# Fitting a minibinder to a Sphingomonas winged helix-turn-helix protein

The starting design is a helical minibinder of 93 residues that sets its third and fourth helices, and the loop between them, against a winged helix-turn-helix domain-containing protein from an unclassified Sphingomonas. All structures and binding outcomes here are computed, and none has been measured.

Target sequence: MGSSAPSIEDRFAHGEESVVRVGDLELDLHRYRVRRAGSSVPITAMQCRLLRYLMERPSTVVSRKRLLRDLWEDEALDEGTVTAGIVRLRRALGMVGGPDLIRNVRGQGYRFVADPDS

Starting design: LEEFVEAIKKLTDDQLEELAKYAKERAEEKGVPSSSLEEAVEALKDFRELLLNYPDADDEDIEDGFKHVVKKMGLDEDDLEEVLAYIRSLLSQ

Folding the sequences together gives this model.
Amino acid sequence: MGSSAPSIEDRFAHGEESVVRVGDLELDLHRYRVRRAGSSVPITAMQCRLLRYLMERPSTVVSRKRLLRDLWEDEALDEGTVTAGIVRLRRALGMVGGPDLIRNVRGQGYRFVADPDS
Amino acid sequence: LEEFVEAIKKLTDDQLEELAKYAKERAEEKGVPSSSLEEAVEALKDFRELLLNYPDADDEDIEDGFKHVVKKMGLDEDDLEEVLAYIRSLLSQ
Repeated sequence: MGSSAPSIEDRFAHGEESVVRVGDLELDLHRYRVRRAGSSVPITAMQCRLLRYLMERPSTVVSRKRLLRDLWEDEALDEGTVTAGIVRLRRALGMVGGPDLIRNVRGQGYRFVADPDS
Repeated sequence: LEEFVEAIKKLTDDQLEELAKYAKERAEEKGVPSSSLEEAVEALKDFRELLLNYPDADDEDIEDGFKHVVKKMGLDEDDLEEVLAYIRSLLSQ
């Protein structure tokens, strides 16, 4: 059970390190694009980092403080940076029909919803 | 805060641009650094979108978004009354 046992590589080997899939949403880490239901749109590098972070933790609520700390690395930034980032990411996802894939959990943060009906 | 929130929801894209220009001119008059005009406009549009399109936004989202927008415009909370007066003038047109 060394450091190489079912590790990060095994968990994300699906899609060969360049694509993350959850449900019908496909995130291309190499090209910075999201694809869904035959539509594809470019996203920024920050949007890609944010979406990947949430997609890797499906159905898990991630606080604004945790997102800020882990993704923006600048202690001078405030949590409103996260709020704006989520708005912009939801806008980009709406271009492929999926703004409801990210949900606010009141007072706690955000989560990625693989099944919009849940 | 509540008056600002309700006012922002009513502004058109063009009026948000006018607000951002007003704020940038005011910050320059005070010698206060501010974000680019485009960054301020985008921050205002993001905040309005939060208020109009995401009913799941909670008080923390709204408060944090307000502070973010104010920072991008180069203003502080002490400027709020003057900014609200300007917004009211935009809405009366």

From binder helix 3, Asp46 forms salt bridges to target Arg88 and Arg91, Glu49 also pairs with Arg91, and Leu50 rests against target Thr83 and Val87. In the binder loop, Asp56 pairs with target Arg90 and Asp58 with target Arg64. Helix 4 brings Glu60 and Asp61 to that same Arg64, then runs past target Glu79, Gly80 and Thr81.

## Trial 1: Asp46 to His

Introducing Asp46 to His in helix 3 is predicted to lower binding sharply. The variant cannot be placed on the target with confidence, so its contacts are unknown. Histidine gives up the charge that pairs with target Arg88 and Arg91 and adds a ring that may not fit; this trial cannot separate those effects.

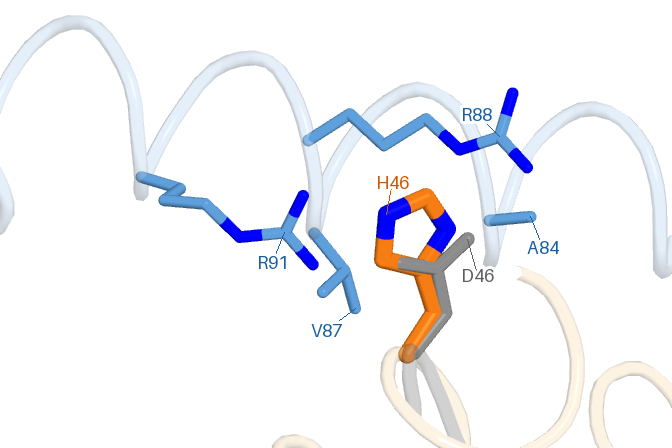
Asp46 to His, laid onto the parent's pose near target Ala84, Val87, Arg88 and Arg91, with the old side chain gray, the new one orange and target residues blue. Dashes in these pictures mark polar contacts in a single prediction; only those that persist from model to model count as bonds in the text.

## Trial 2: Asp64 to Ser

Taken on its own, Asp64 to Ser in helix 4 appears to favor binding in the model. The aspartate holds a negative charge close to target Glu79. Serine still touches Glu79 and adds a hydrogen bond to target Thr83, while binder Asp61 loses its own bond to that threonine. Relief of charge repulsion is the likely benefit. This variant becomes the parent sequence.

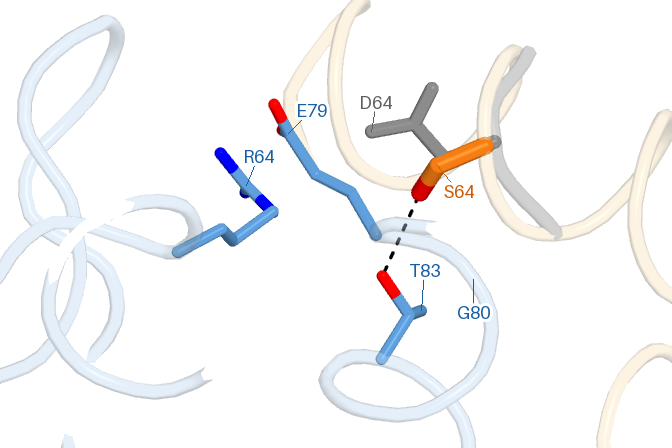
Asp64 to Ser, with target Arg64, Glu79, Gly80 and Thr83.

## Trial 3: Asp58 to Thr

With Asp58 to Thr in the loop, predicted engagement of the target persists essentially unchanged. Threonine gives up the salt bridge to target Arg64 and the hydrogen bond to the backbone of target Gly107, but lies against target Asn104 and Arg106. New packing may offset the lost polar contacts. The parent sequence keeps Asp58.

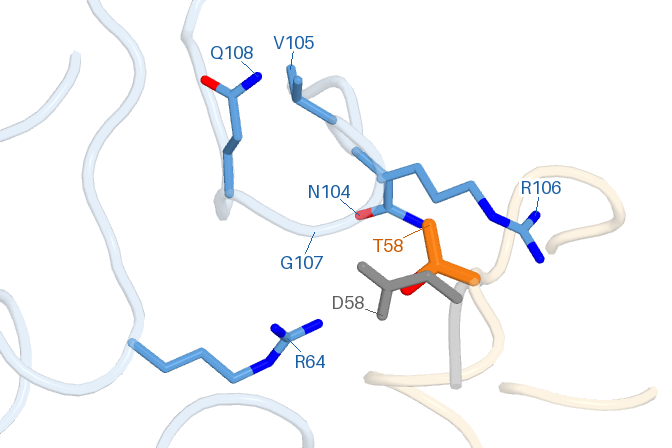
Asp58 to Thr, with target Arg64, Asn104, Arg106 and Gly107.

## Trial 4: Asp56 to Glu

The computed outcome of Asp56 to Glu in the loop is a large loss of binding. Glutamate still touches target Asn104, but loses the hydrogen bond to its backbone and the salt bridge to target Arg90. The charge is the same, so the extra methylene presumably misplaces the carboxylate in this background. Asp56 stays.

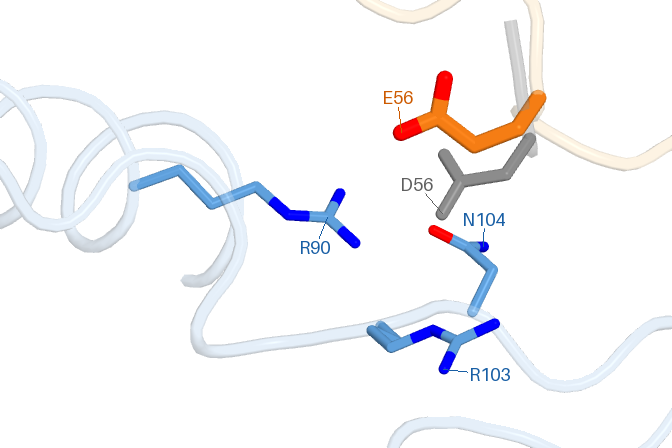
Asp56 to Glu, with target Arg90, Arg103 and Asn104.

## Trial 5: Gly65 to Leu

Introducing Gly65 to Leu in helix 4 is expected to raise binding. Glycine makes no lasting contact, whereas leucine settles against target Thr83 and Ala84. It probably covers their methyl groups, and replacing a flexible glycine may also steady the helix. Leu65 joins Ser64 in the parent sequence.

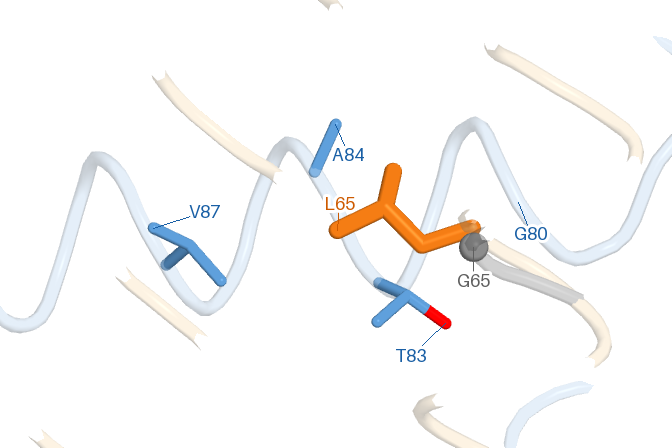
Gly65 to Leu, with target Gly80, Thr83, Ala84 and Val87.

## Trial 6: Glu49 to Lys, Asp59 to Ser, Glu60 to Asn

Taken together, Glu49 to Lys in helix 3 and Asp59 to Ser and Glu60 to Asn in helix 4 appear to disfavor modelled binding. Lys49 puts a positive charge beside target Arg91, which loses its salt bridges to binder positions 49 and 46. Asn60 gives up the bridge to target Arg64, and position 59 stays off the interface. Repulsion at Arg91 is a plausible cause, though not isolated here. None of these mutations is kept.

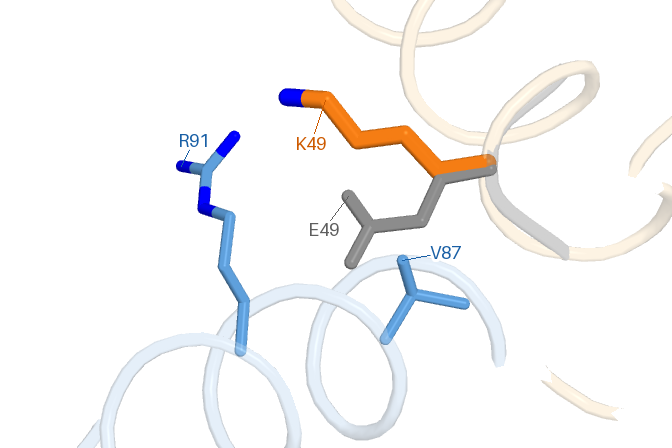
Glu49 to Lys, with target Val87 and Arg91.

## Trial 7: Ala43 to Ile

Engagement of the target by the Ala43 to Ile variant is predicted to stay about the same. At this helix 3 position both side chains only graze target Arg88, so the added hydrophobic bulk seems to find little to cover. The parent sequence is unchanged.

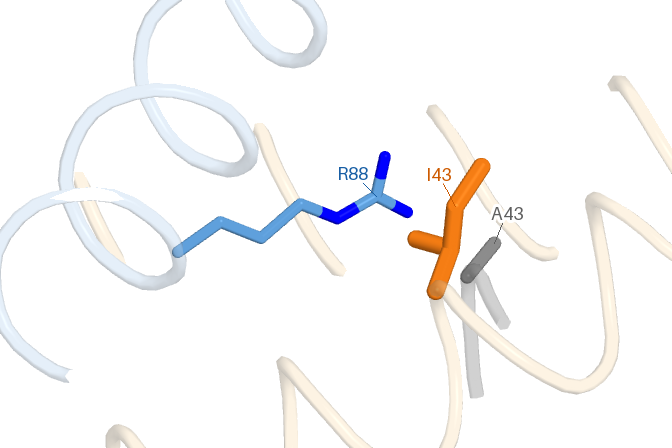
Ala43 to Ile, with target Arg88.

## Trial 8: Leu50 to Phe

The predicted outcome of Leu50 to Phe in helix 3 is a severe loss of binding. Leucine sits against target Val87, but no reliable placement emerges for the variant. A rigid ring may be too large for the space, although there are no contacts to confirm it. Leu50 stays.

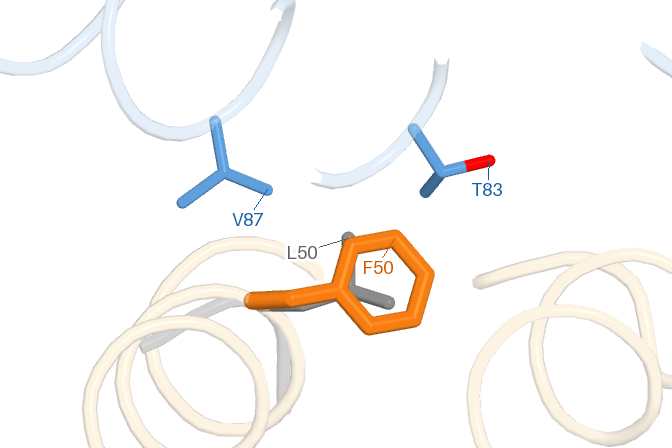
Leu50 to Phe, laid onto the parent's pose, with target Thr83 and Val87.

## Trial 9: Leu65 to Tyr

Introducing Leu65 to Tyr is computed to lower binding greatly. Tyrosine still reaches target Thr83 and Ala84, but over on helix 3, Asp46 loses its packing against target Arg88, and Glu49 against target Val87 and Arg91. The ring may be propping that helix away from the target. The mutation is dropped.

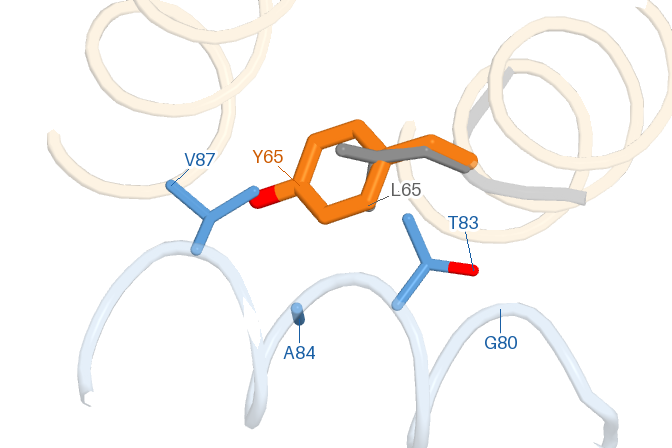
Leu65 to Tyr, with target Gly80, Thr83, Ala84 and Val87.

## Trial 10: Phe4 to His, Asp14 to Glu, Leu65 to Ala

As a set, Phe4 to His, Asp14 to Glu and Leu65 to Ala strongly disfavor predicted binding. Alanine keeps contact with target Thr83 but falls short of Ala84. Positions 4 and 14, in binder helices 1 and 2, have no persistent contact before or after, though they could act through the fold. The blame cannot be divided, and the parent sequence stands.

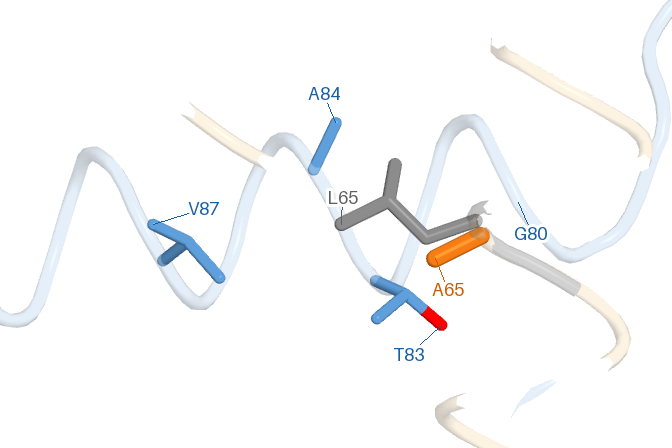
Leu65 to Ala, with target Gly80, Thr83, Ala84 and Val87.

## Trial 11: Asp56 to Glu

When Asp56 to Glu is made in the parent sequence that now carries Leu65, modelled engagement holds about level. The salt bridge to target Arg90 again disappears, and glutamate ends up near the like charge of target Asp100. These contacts do not explain why the cost seen in trial 4 is absent; perhaps Leu65 makes the interface less dependent on the loop. Asp56 is retained.

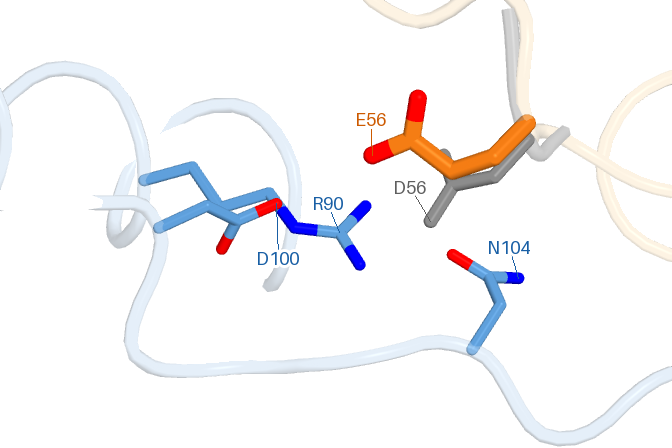
Asp56 to Glu, with target Arg90, Asp100 and Asn104.

## Trial 12: Leu65 to Ala

The expected outcome of Leu65 to Ala alone is a loss of binding. Alanine only brushes target Gly80 and Thr83, where leucine covers Thr83 and Ala84. Since alanine also suits a helix, leucine's advantage probably lies in its reach, and it stays. The drop is milder than in trial 10, suggesting that the other mutations there add a cost.

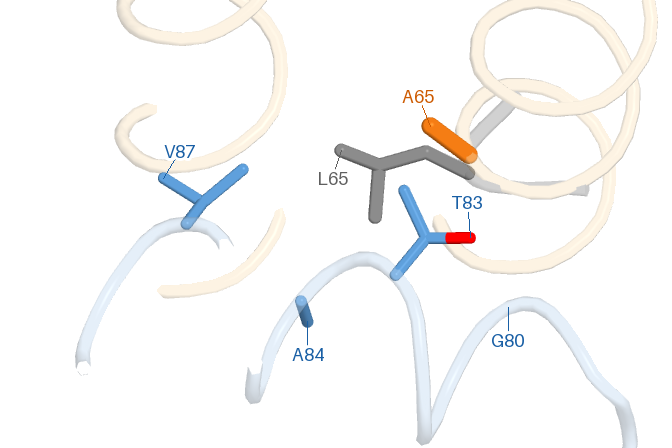
Leu65 to Ala, beside target Gly80, Thr83, Ala84 and Val87.

## Trial 13: Glu60 to Lys

Introducing Glu60 to Lys is predicted to leave binding intact. The salt bridge to target Arg64 goes, and lysine merely skims that residue and target Gly107. Tolerance of a charge reversal suggests the bridge is dispensable, perhaps because binder Asp58 and Asp61 still pair with Arg64. The parent sequence keeps Glu60.

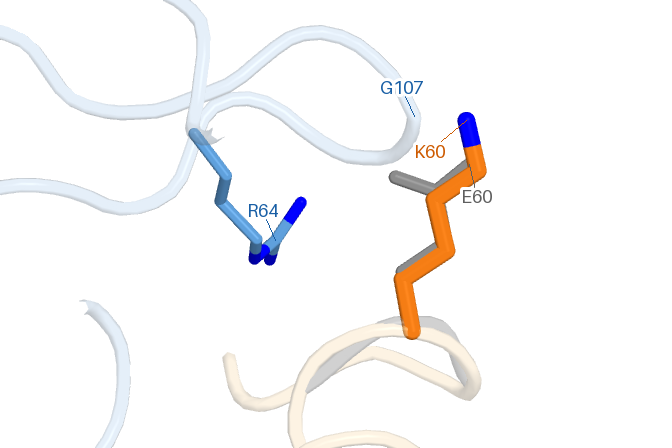
Glu60 to Lys, with target Arg64 and Gly107.

## Trial 14: Ala57 to Asp, Glu60 to Leu, Leu65 to Phe

In combination, Ala57 to Asp, Glu60 to Leu and Leu65 to Phe appear to disfavor binding heavily in the model. In the loop, Asp57 takes over the salt bridge to target Arg90 from Asp56. Leu60 cannot pair with target Arg64. Phe65 keeps contact with target Thr83 and Ala84, while neighboring Ser64 slips off target Glu79. The result resembles that of Tyr65, but the ring is only one suspect. Nothing is carried forward.

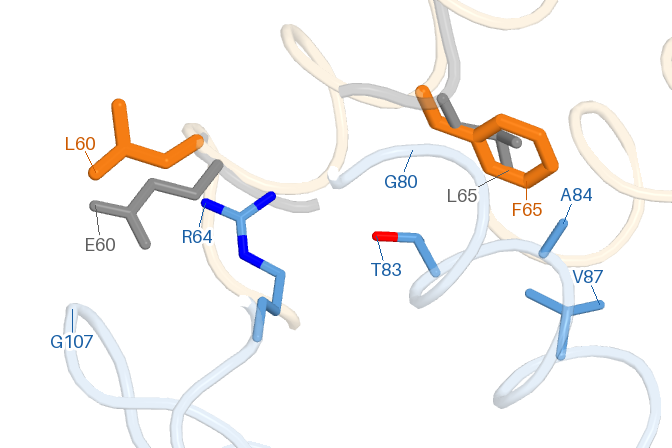
Leu65 to Phe and Glu60 to Leu, with target Arg64, Thr83, Ala84 and Gly107.

## Trial 15: Asp46 to Ala, Glu49 to Thr, Glu60 to Ser

With Asp46 to Ala, Glu49 to Thr and Glu60 to Ser, computed engagement remains much as it was. Their salt bridges to target Arg88, Arg91 and Arg64 vanish. Instead Ala46 meets target Ala84, Thr49 leans on target Val87, and Ser60 hydrogen bonds to Arg64, which may compensate. This hints that histidine's problem in trial 1 is more its shape than the missing charge. The parent sequence stands.

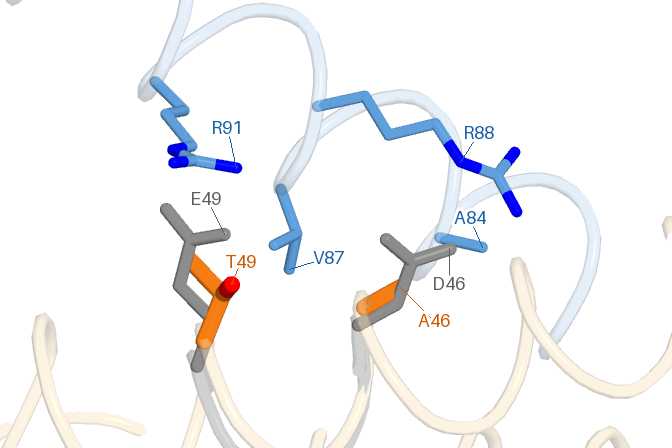
Asp46 to Ala and Glu49 to Thr, with target Ala84, Val87, Arg88 and Arg91.

## Trial 16: Asp61 to Glu, Glu63 to Arg, Leu65 to Gly

The predicted outcome of Asp61 to Glu, Glu63 to Arg and Leu65 to Gly, all in helix 4, is a loss of binding. Glu61 keeps the hydrogen bonds to target Asn104 and Tyr110 but swaps target Arg64 for Arg90, and binder Asp56 and Asp58 lose their salt bridges. Arg63 makes no lasting contact, and Gly65 scarcely reaches target Thr83. Removing leucine could account for the loss, so the effect of Glu61 remains open. The set is dropped.

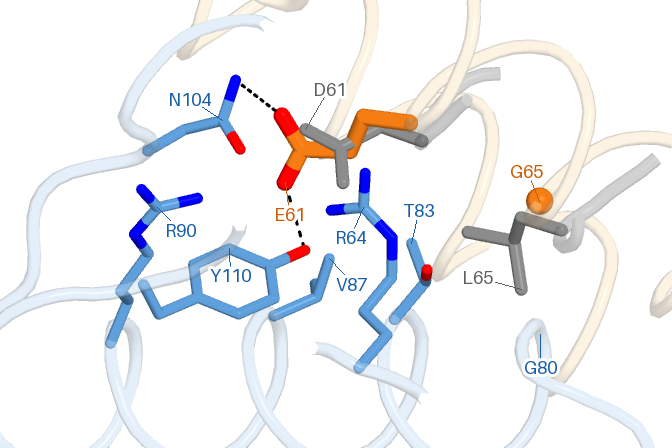
Asp61 to Glu and Leu65 to Gly, with target Arg64, Thr83, Arg90, Asn104 and Tyr110.

## Trial 17: Leu50 to Tyr

Introducing Leu50 to Tyr is expected to lower binding steeply. Tyrosine still meets target Val87, but contacts shift elsewhere. Although some are gained, binder Asp56 loses its bridge to target Arg90, Asp58 its hydrogen bond to target Gly107, and Ser64 its contact with target Glu79. Along with trial 8, this suggests that a ring here disturbs how the binder seats. Leu50 stays.

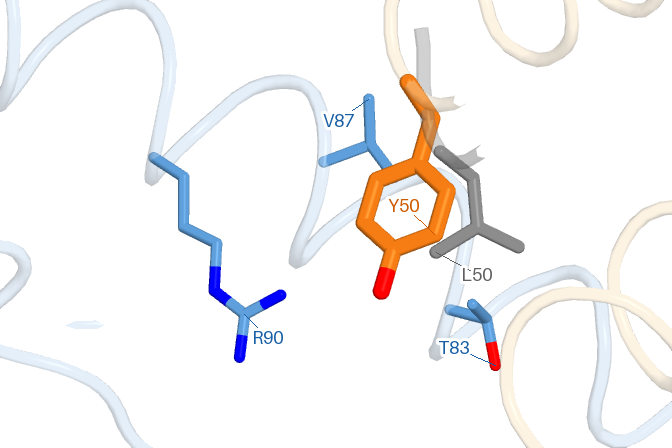
Leu50 to Tyr, with target Thr83, Val87 and Arg90.

## Trial 18: Ala43 to Ser, Pro55 to Asp, Lys71 to Arg

Taken together, Ala43 to Ser, Pro55 to Asp and Lys71 to Arg appear to favor modelled binding. The old residues make only glancing contact or none. Now Ser43 hydrogen bonds to target Arg88, which also gains a salt bridge from binder Glu39. In helix 4, Arg71 forms a salt bridge to target Asp78. In the loop, Asp55 just grazes target Arg103. The polar network seems to widen, though no single mutation can take the credit. All three are kept.

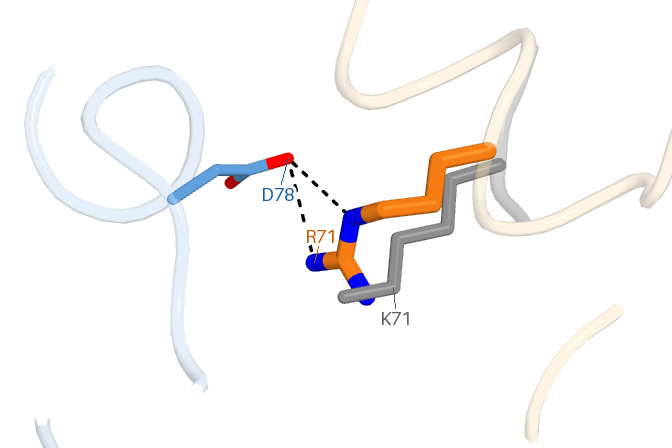
Lys71 to Arg, with target Asp78.

## The final design and what the target wants

The best design carries Ala43 to Ser, Pro55 to Asp, Asp64 to Ser, Gly65 to Leu and Lys71 to Arg. It is predicted to bind far better than the start, and its interface is modelled with confidence.

Final design: LEEFVEAIKKLTDDQLEELAKYAKERAEEKGVPSSSLEEAVESLKDFRELLLNYDDADDEDIESLFKHVVRKMGLDEDDLEEVLAYIRSLLSQ

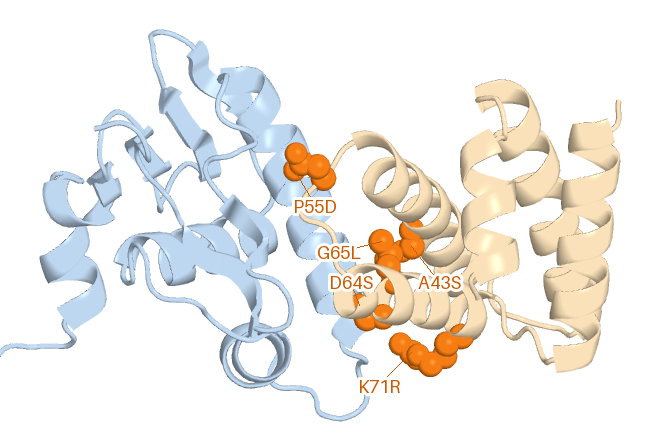
The final complex, target pale blue and binder pale orange, with side chains that differ from the start as orange spheres.

The predictions favor a snug aliphatic center, with leucine at binder positions 50 and 65 covering target Val87, Thr83 and Ala84. Beside it, they prefer a small, neutral hydrogen-bonding residue at binder position 64.

Around that center, the favored design meets the target's arginines with acids. Binder Asp46 and Glu49 face Arg88 and Arg91, Asp56 faces Arg90 and Arg103, and Asp58, Glu60 and Asp61 face Arg64, with Asp61 also bonding to target Asn104 and Tyr110. Several of these bridges can be traded away, notably at positions 58 and 60. Binder Ser43, Asp55 and Arg71 are favored as a group.

The predictions argue against aromatic rings at binder positions 50 and 65, a very short side chain at 65, histidine at 46, and an acid at 64 beside target Glu79. Less firmly, they caution against a positive charge at 49 and against lengthening Asp56, whose cost appears to depend on the rest of the interface.